Biochemist: How does a nanobody grip a helical patch rich in alanine and threonine, with arginines nearby and few large side chains to hold? The target is a calcineurin-like phosphoesterase superfamily protein from Rhodovibrio.

Target: MPETFLIADLHFGHANILRYETTNRPFPDVATHDATLIARWNARVGPRDTVWVLGDFAWSPAAAKAALRALQGRIQLVMGDHDRRWLGGDGLGFDAVAEVHGAVKIAKDTLLTHVPAILGPKYARNIHGHTHSRAVGDGAHVCVSVEHTGLAPLTWAEVQARFQEDGRGANSAPS

Starting nanobody: EVQLVESGGGLVQAGGSLRLSCVASGINIDTNGMAWYRQPPGNERDWVATIIRALIRYADSVKGRFTVSRDNAKNTLYLQMNSLEPEDTATYYCWDALDDIWGQGTLVTVSS

Structural biologist: Every structure and binding change here is computed, not measured. Numbering runs sequentially along each chain. Swapped residues are always the nanobody's, and their partners the target's. Initially, CDR2 lies against the target around Ala70, CDR3 follows the helix from Thr32 to Ala43, and the framework meets Ala31 and Thr32.

Biochemist: The first round is Ala54Gly, in CDR2, where alanine grazes Arg69. Is the predicted effect on affinity positive, negative or null?

Structural biologist: Strongly negative, with no reliable pose. So slight a contact hardly explains it; glycine may loosen the loop.

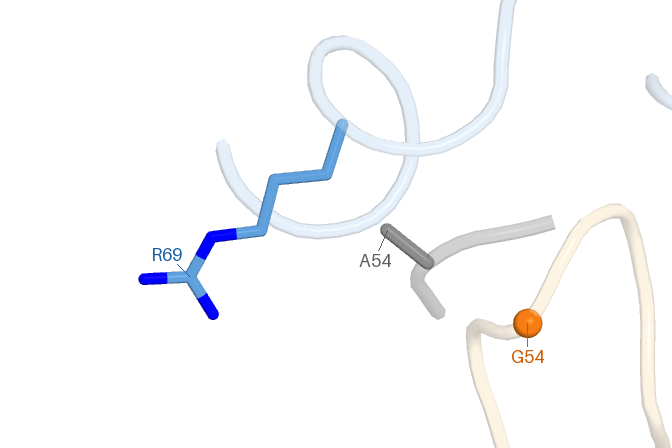
Ala54Gly beside target Arg69, with the old side chain gray, the new one orange and the target blue. These views use one predicted model apiece and draw its polar contacts as dashes; the discussion ignores those that don't recur across predictions.

Biochemist: Ile52, also in CDR2, packs against Ala35, Ile38 and Ala70. Is Ile52Val a predicted improvement?

Structural biologist: No, a long step backward, and the placement becomes uncertain. Valine, one carbon shorter, probably underfills this hydrophobic patch.

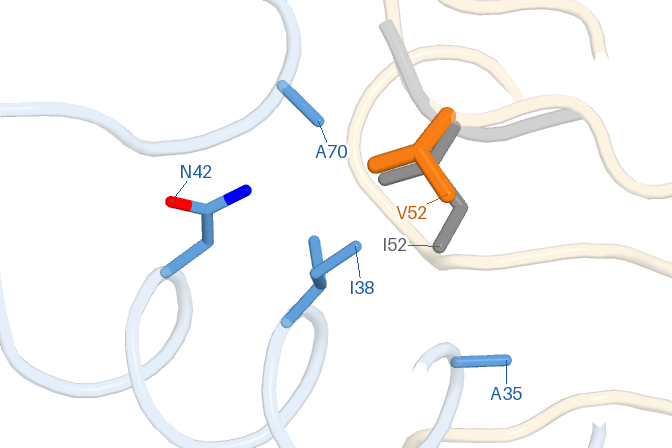
Ile52Val with target Ala35, Ile38, Asn42 and Ala70.

Biochemist: Next is Asn32Ile + Arg53Thr + Ala54Tyr + Trp95Glu. Asn32 in CDR1 brushes Ala39, and Ala54 brushes Arg69. Arg53 hydrogen-bonds to the Ala70 and Leu71 backbone and touches Gln72, while Trp95 in CDR3 covers Thr32 and Ala35. Keep or drop?

Structural biologist: Drop it; predicted binding suffers badly and no convincing complex forms. Losing arginine's reach or tryptophan's ring could each matter.

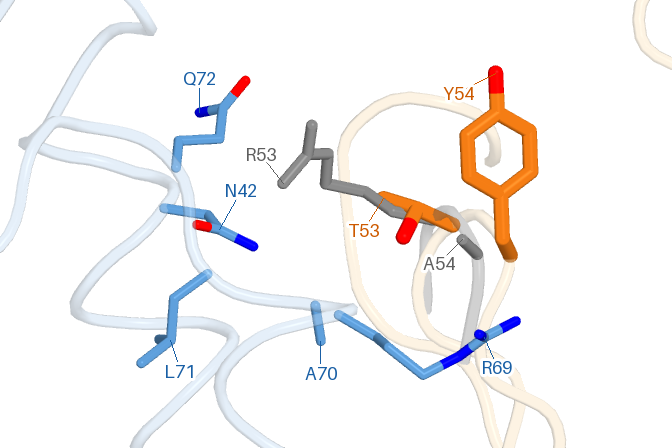
Arg53Thr and Ala54Tyr on the earlier pose, near target Arg69 through Gln72.

Biochemist: Leu98 in CDR3 rests on Ala39, Arg40 and Ala43. Is Leu98Ile modelled as stronger or weaker?

Structural biologist: Much weaker, without a dependable pose. These are isomers, so shape probably matters: isoleucine branches nearer the backbone.

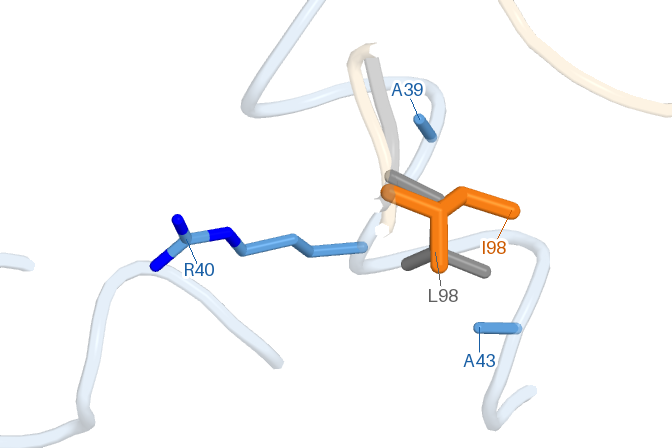
Leu98Ile with target Ala39, Arg40 and Ala43.

Biochemist: Would one expect Trp95Gly, at the ring over Thr32 and Ala35, to bind less well?

Structural biologist: Yes, far weaker binding is expected, and docking is uncertain. Removing the ring presumably leaves a gap against the helix.

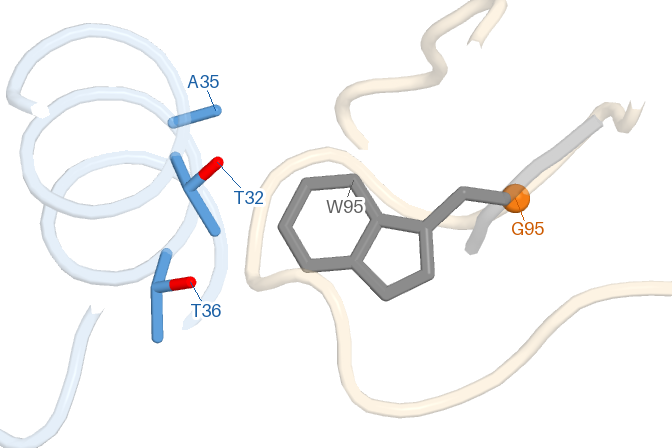
Trp95Gly on the earlier pose, with target Thr32, Ala35 and Thr36.

Biochemist: Arg53Tyr replaces the hydrogen-bond donor to the Ala70 and Leu71 backbone. What is the predicted effect?

Structural biologist: Sharply negative, with no settled pose. A rigid phenol probably cannot reach backbone carbonyls as flexible arginine does.

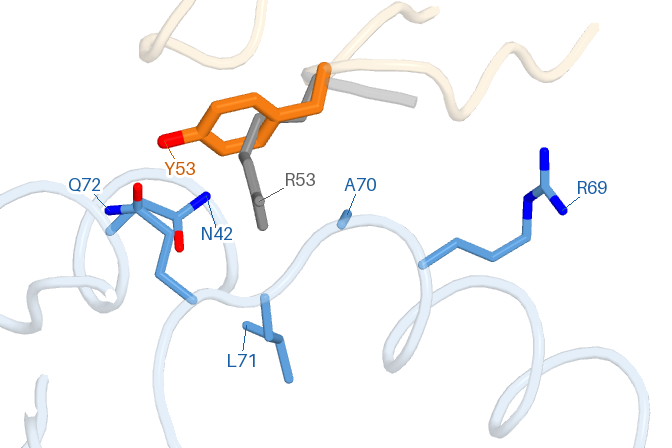
Arg53Tyr on the earlier pose, near target Arg69 through Gln72.

Biochemist: Now Ile52Val + Arg53Thr + Leu55Trp + Leu98Ile. Leu55 in CDR2 sits on Ala66 and Ala70, Ile52 on the Ile38 patch, Arg53 by Leu71, and Leu98 by Ala43. A predicted improvement?

Structural biologist: No, a major setback, with no trustworthy complex. Ile52Val and Leu98Ile each lost alone, so this says little about Trp55.

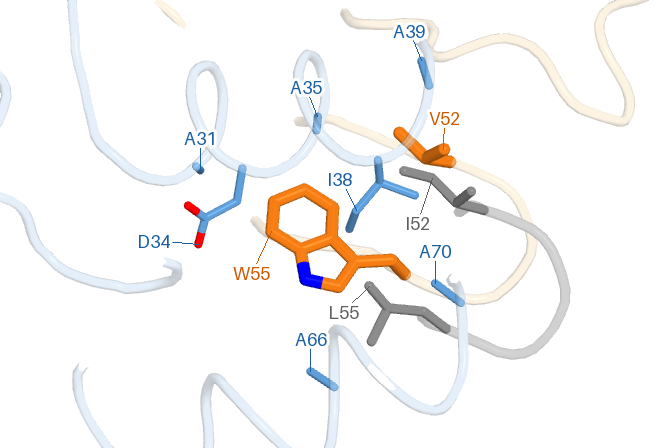
Leu55Trp and Ile52Val with target Ala35, Ile38, Ala66 and Ala70.

Biochemist: Ile52Ala shortens the side chain spanning Ala35, Ile38 and Ala70. Keep or drop?

Structural biologist: Drop it; modelled binding falls steeply, though a pose survives. Ala52 touches Ala35 and Ile38 but misses Ala70. Binder Arg53 trades its backbone bonds and Gln72 packing for a hydrogen bond to Gln72. Binder Ala54 settles on Arg69, and the backbone of binder Thr31 bonds to Asn42. Isoleucine's bulk may hold the loop in register.

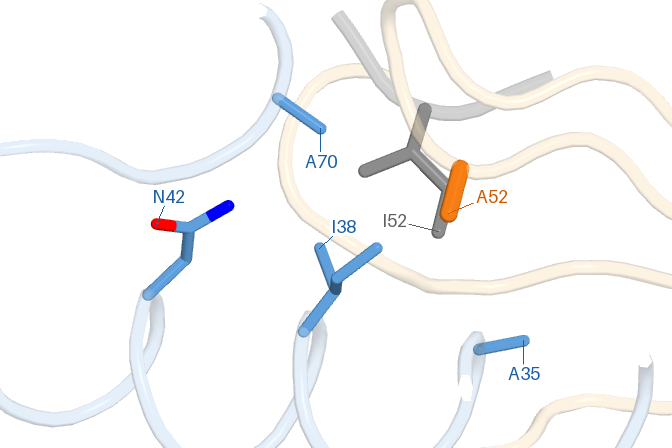
Ile52Ala with target Ala35, Ile38, Asn42 and Ala70.

Biochemist: Arg57 in CDR2 lightly touches Asp34 and Ala66. Is Arg57Met predicted to be stronger or weaker?

Structural biologist: Stronger, and it becomes the running best. Methionine only skims Ala66, so the contacts don't explain the gain. Perhaps a neutral chain is easier to shield from water here.

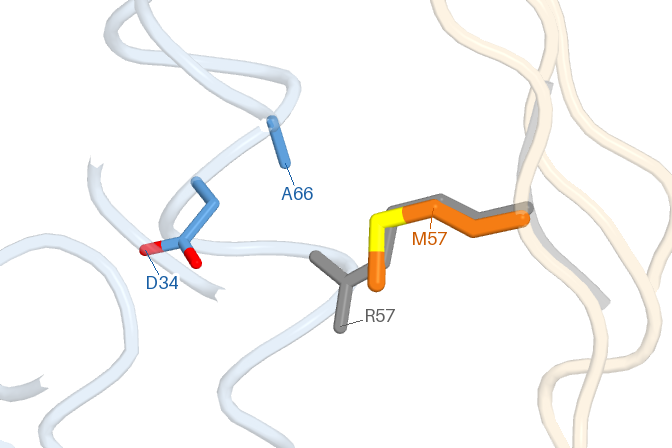
Arg57Met with target Asp34 and Ala66.

Biochemist: On that background comes Thr50Val + Ile52Gln + Arg53Asn + Leu55Ile, all in CDR2. Thr50 grazes Ala35, Ile52 and Leu55 flank Ala70, and Arg53 bonds to its backbone. Would one expect weaker binding?

Structural biologist: Yes, much weaker is expected, with no clear docking. A polar amide on the hydrophobic patch is one suspect among several.

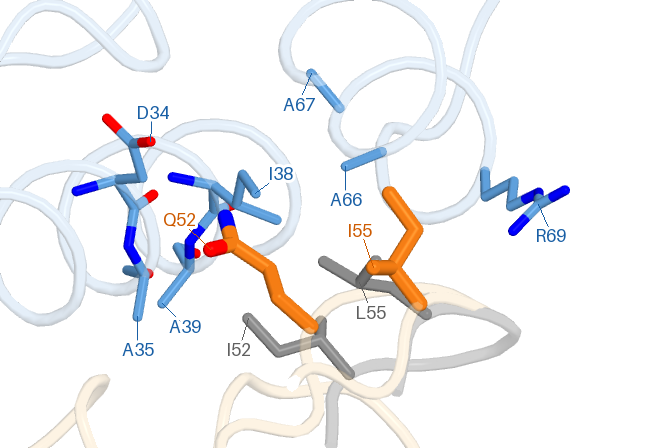
Ile52Gln and Leu55Ile on the earlier pose, with target Ala35, Ile38 and Ala66.

Biochemist: Ala97 in CDR3 packs against Ala35. What is the predicted effect of Ala97Gln?

Structural biologist: Heavily negative, and the pose is unresolved. A long polar chain probably fits poorly so close to the helix.

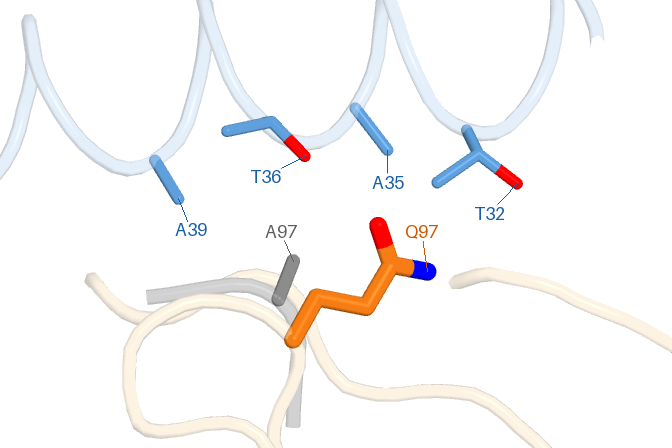
Ala97Gln with target Thr32, Ala35, Thr36 and Ala39.

Biochemist: Consider Asp30Phe + Met34Leu + Ala54Phe + Asp100Gln. Ala54 grazes Arg69; Asp30 and Met34 in CDR1 and Asp100 in CDR3 have no steady partners. A predicted improvement?

Structural biologist: Yes, and all four carry forward. Phe54 packs against Arg69 and hydrogen-bonds to it through its own backbone. Gln100 bonds to Thr36, and binder Thr31's backbone to Asn42, while Phe30 and Leu34 make no lasting contact. Aromatic rings suit arginine and amides suit hydroxyls, but no swap can take sole credit.

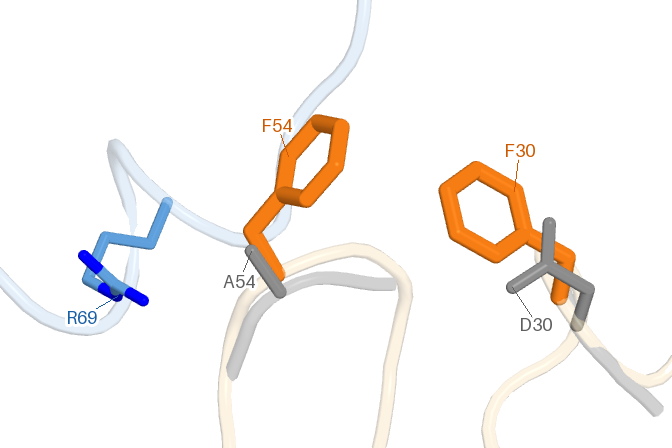
Ala54Phe and Asp30Phe, with target Arg69.

Biochemist: Then Arg53Tyr + Phe54Gln + Trp95Thr + Leu98Tyr. The old residues meet Ala70 through Gln72, Arg69, Thr32 and Ala35, and the Ala39 patch, respectively. Keep or drop?

Structural biologist: Drop it; predicted binding collapses, leaving no credible pose. Arg53Tyr already lost alone and may be enough to explain it.

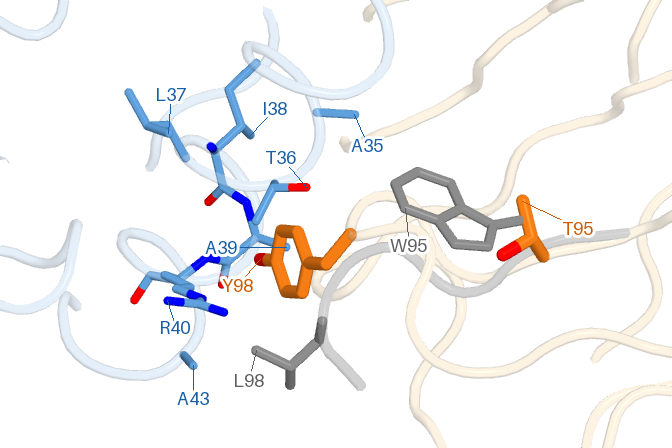
Leu98Tyr and Trp95Thr on the earlier pose, with target Ala35, Ala39, Arg40 and Ala43.

Biochemist: In Asn32Leu + Phe54Met + Leu55Lys + Leu98Ile, Asn32 brushes Ala39, Phe54 holds Arg69, Leu55 covers Ala66, Arg69 and Ala70, and Leu98 spans Ala39 to Ala43. Stronger or weaker in the model?

Structural biologist: Far weaker, and not reliably placed. Leu98Ile was costly alone, and lysine near Arg69 could add repulsion.

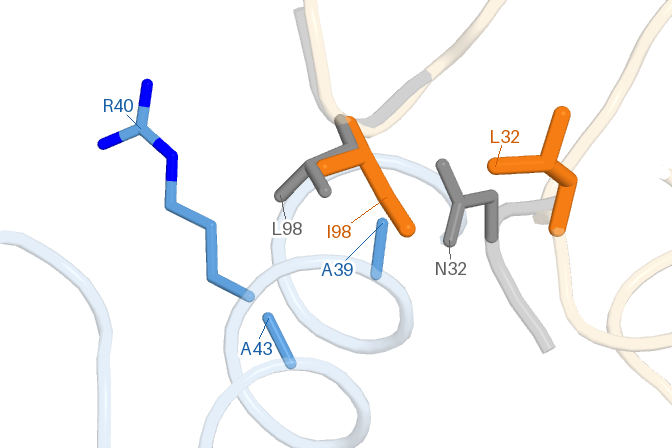
Leu98Ile and Asn32Leu on the earlier pose, with target Ala39, Arg40 and Ala43.

Biochemist: Would one expect Ala97Pro, at the alanine on Ala35, to bind less well?

Structural biologist: No, better binding is expected, making it the running best. Proline touches both Ala35 and Ala39, although binder Trp95 lets go of Ala35. Unlike glutamine, its ring is compact and nonpolar, and it may stiffen CDR3.

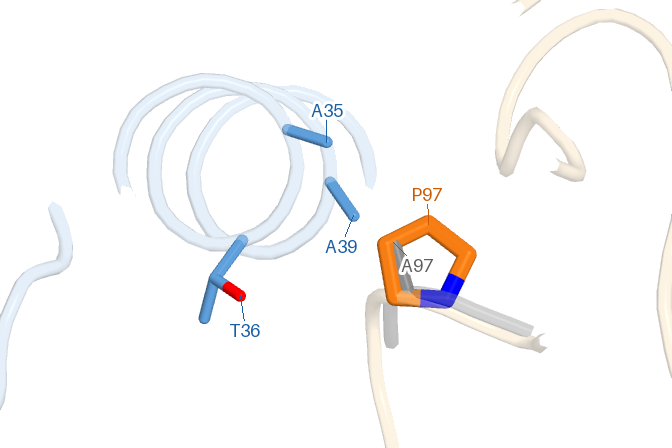
Ala97Pro with target Ala35, Thr36 and Ala39.

Biochemist: Next, Arg53Ser + Phe54Asp + Trp95Tyr + Leu98Tyr, replacing partners of the Leu71 backbone, Arg69, Thr32 and the Ala39 patch. What is the predicted effect?

Structural biologist: Very negative, with no firm pose. Aspartate could pair with Arg69 in principle, but serine's short reach or tyrosine's bulk at 98 may outweigh that.

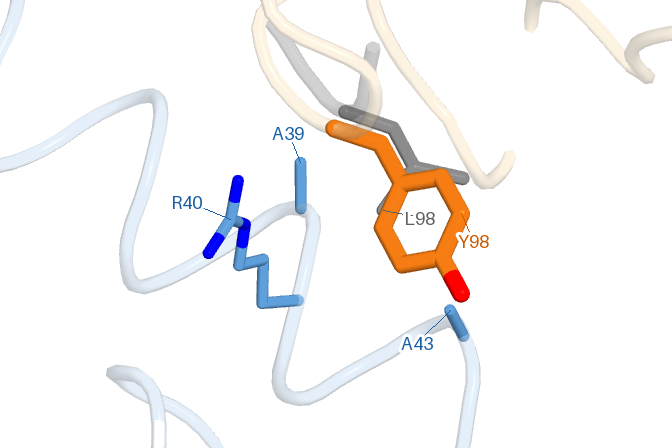
Leu98Tyr with target Ala39, Arg40 and Ala43.

Biochemist: Take Thr50Tyr + Ile52Trp + Phe54Leu + Leu55Met. Thr50 skims Ala35, Ile52 covers the Ile38 patch, and Phe54 and Leu55 share Arg69. A predicted improvement?

Structural biologist: No, a big step backward, without convincing docking. Large rings at 50 and 52 may crowd the helix, though neither is isolated.

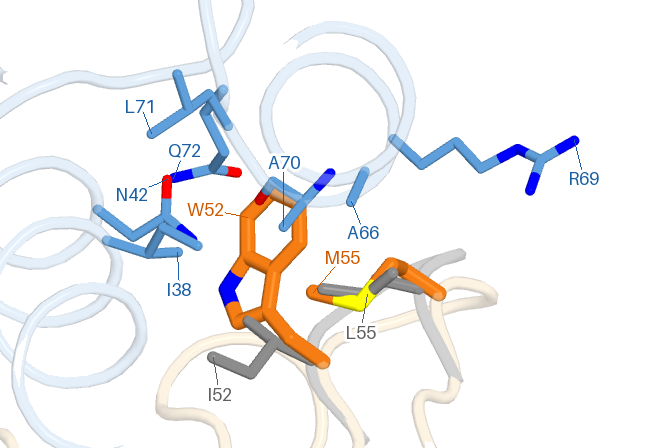
Ile52Trp and Leu55Met on the earlier pose, with target Ile38, Ala66, Arg69 and Ala70.

Biochemist: And Asn32Ile + Ile52Tyr + Arg53Val + Leu55Ile? Asn32 brushes Ala39, Ile52 and Leu55 flank Ala70, and Arg53 bonds to the Leu71 backbone. Keep or drop?

Structural biologist: Drop it; predicted binding is far poorer and the pose uncertain. Valine's side chain cannot hydrogen-bond, and tyrosine may overfill position 52.

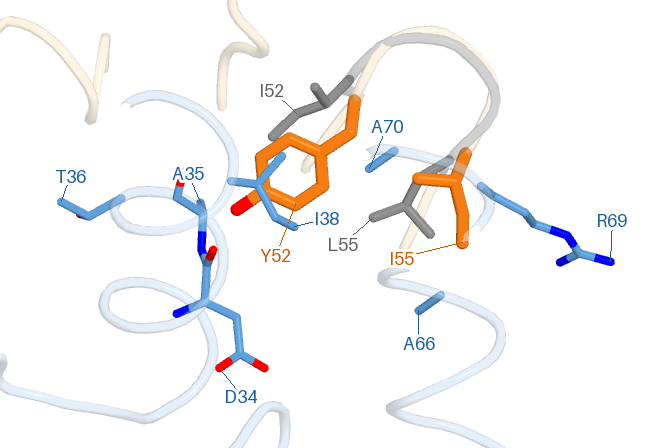
Ile52Tyr and Leu55Ile on the earlier pose, with target Ala35, Ile38, Ala66 and Ala70.

Biochemist: Which design is best overall?

Structural biologist: The one carrying Asp30Phe + Met34Leu + Ala54Phe + Arg57Met + Ala97Pro + Asp100Gln. Its modelled interface is confident, and its predicted binding far better than at the start.

Final nanobody: EVQLVESGGGLVQAGGSLRLSCVASGINIFTNGLAWYRQPPGNERDWVATIIRFLIMYADSVKGRFTVSRDNAKNTLYLQMNSLEPEDTATYYCWDPLDQIWGQGTLVTVSS

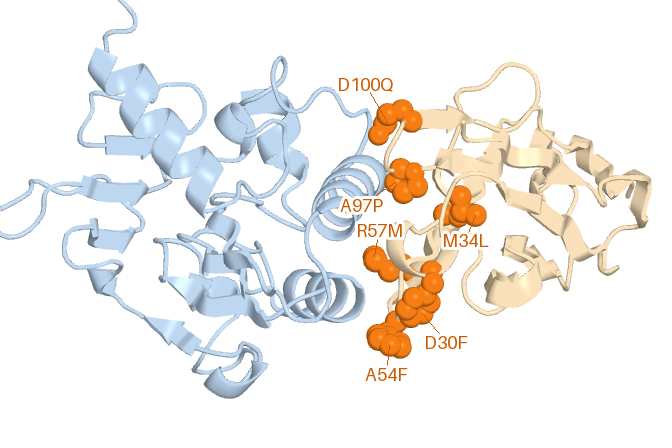
The final complex, target pale blue and binder pale orange, with changed side chains as orange spheres.

Biochemist: So what does this target want?

Structural biologist: The predictions favor closely fitted nonpolar side chains: binder Ile52 on Ala35, Ile38 and Ala70, Trp95 on Thr32, Pro97 on Ala35 and Ala39, and Leu98 on Ala39, Arg40 and Ala43. They also favor Arg53 reaching the target backbone at Leu71, and methionine over arginine at 57.

Binder Phe54 on Arg69 and Gln100 on Thr36 look useful, but arrived together. Leu55 was never swapped alone, and framework Tyr37 on Thr32 and Trp47 on Ala31 went untested.

Avoid shrinking position 52, tyrosine at 53, glycine at 54 or 95, glutamine at 97 and isoleucine at 98. Against these small target side chains, even conservative swaps carry large predicted costs.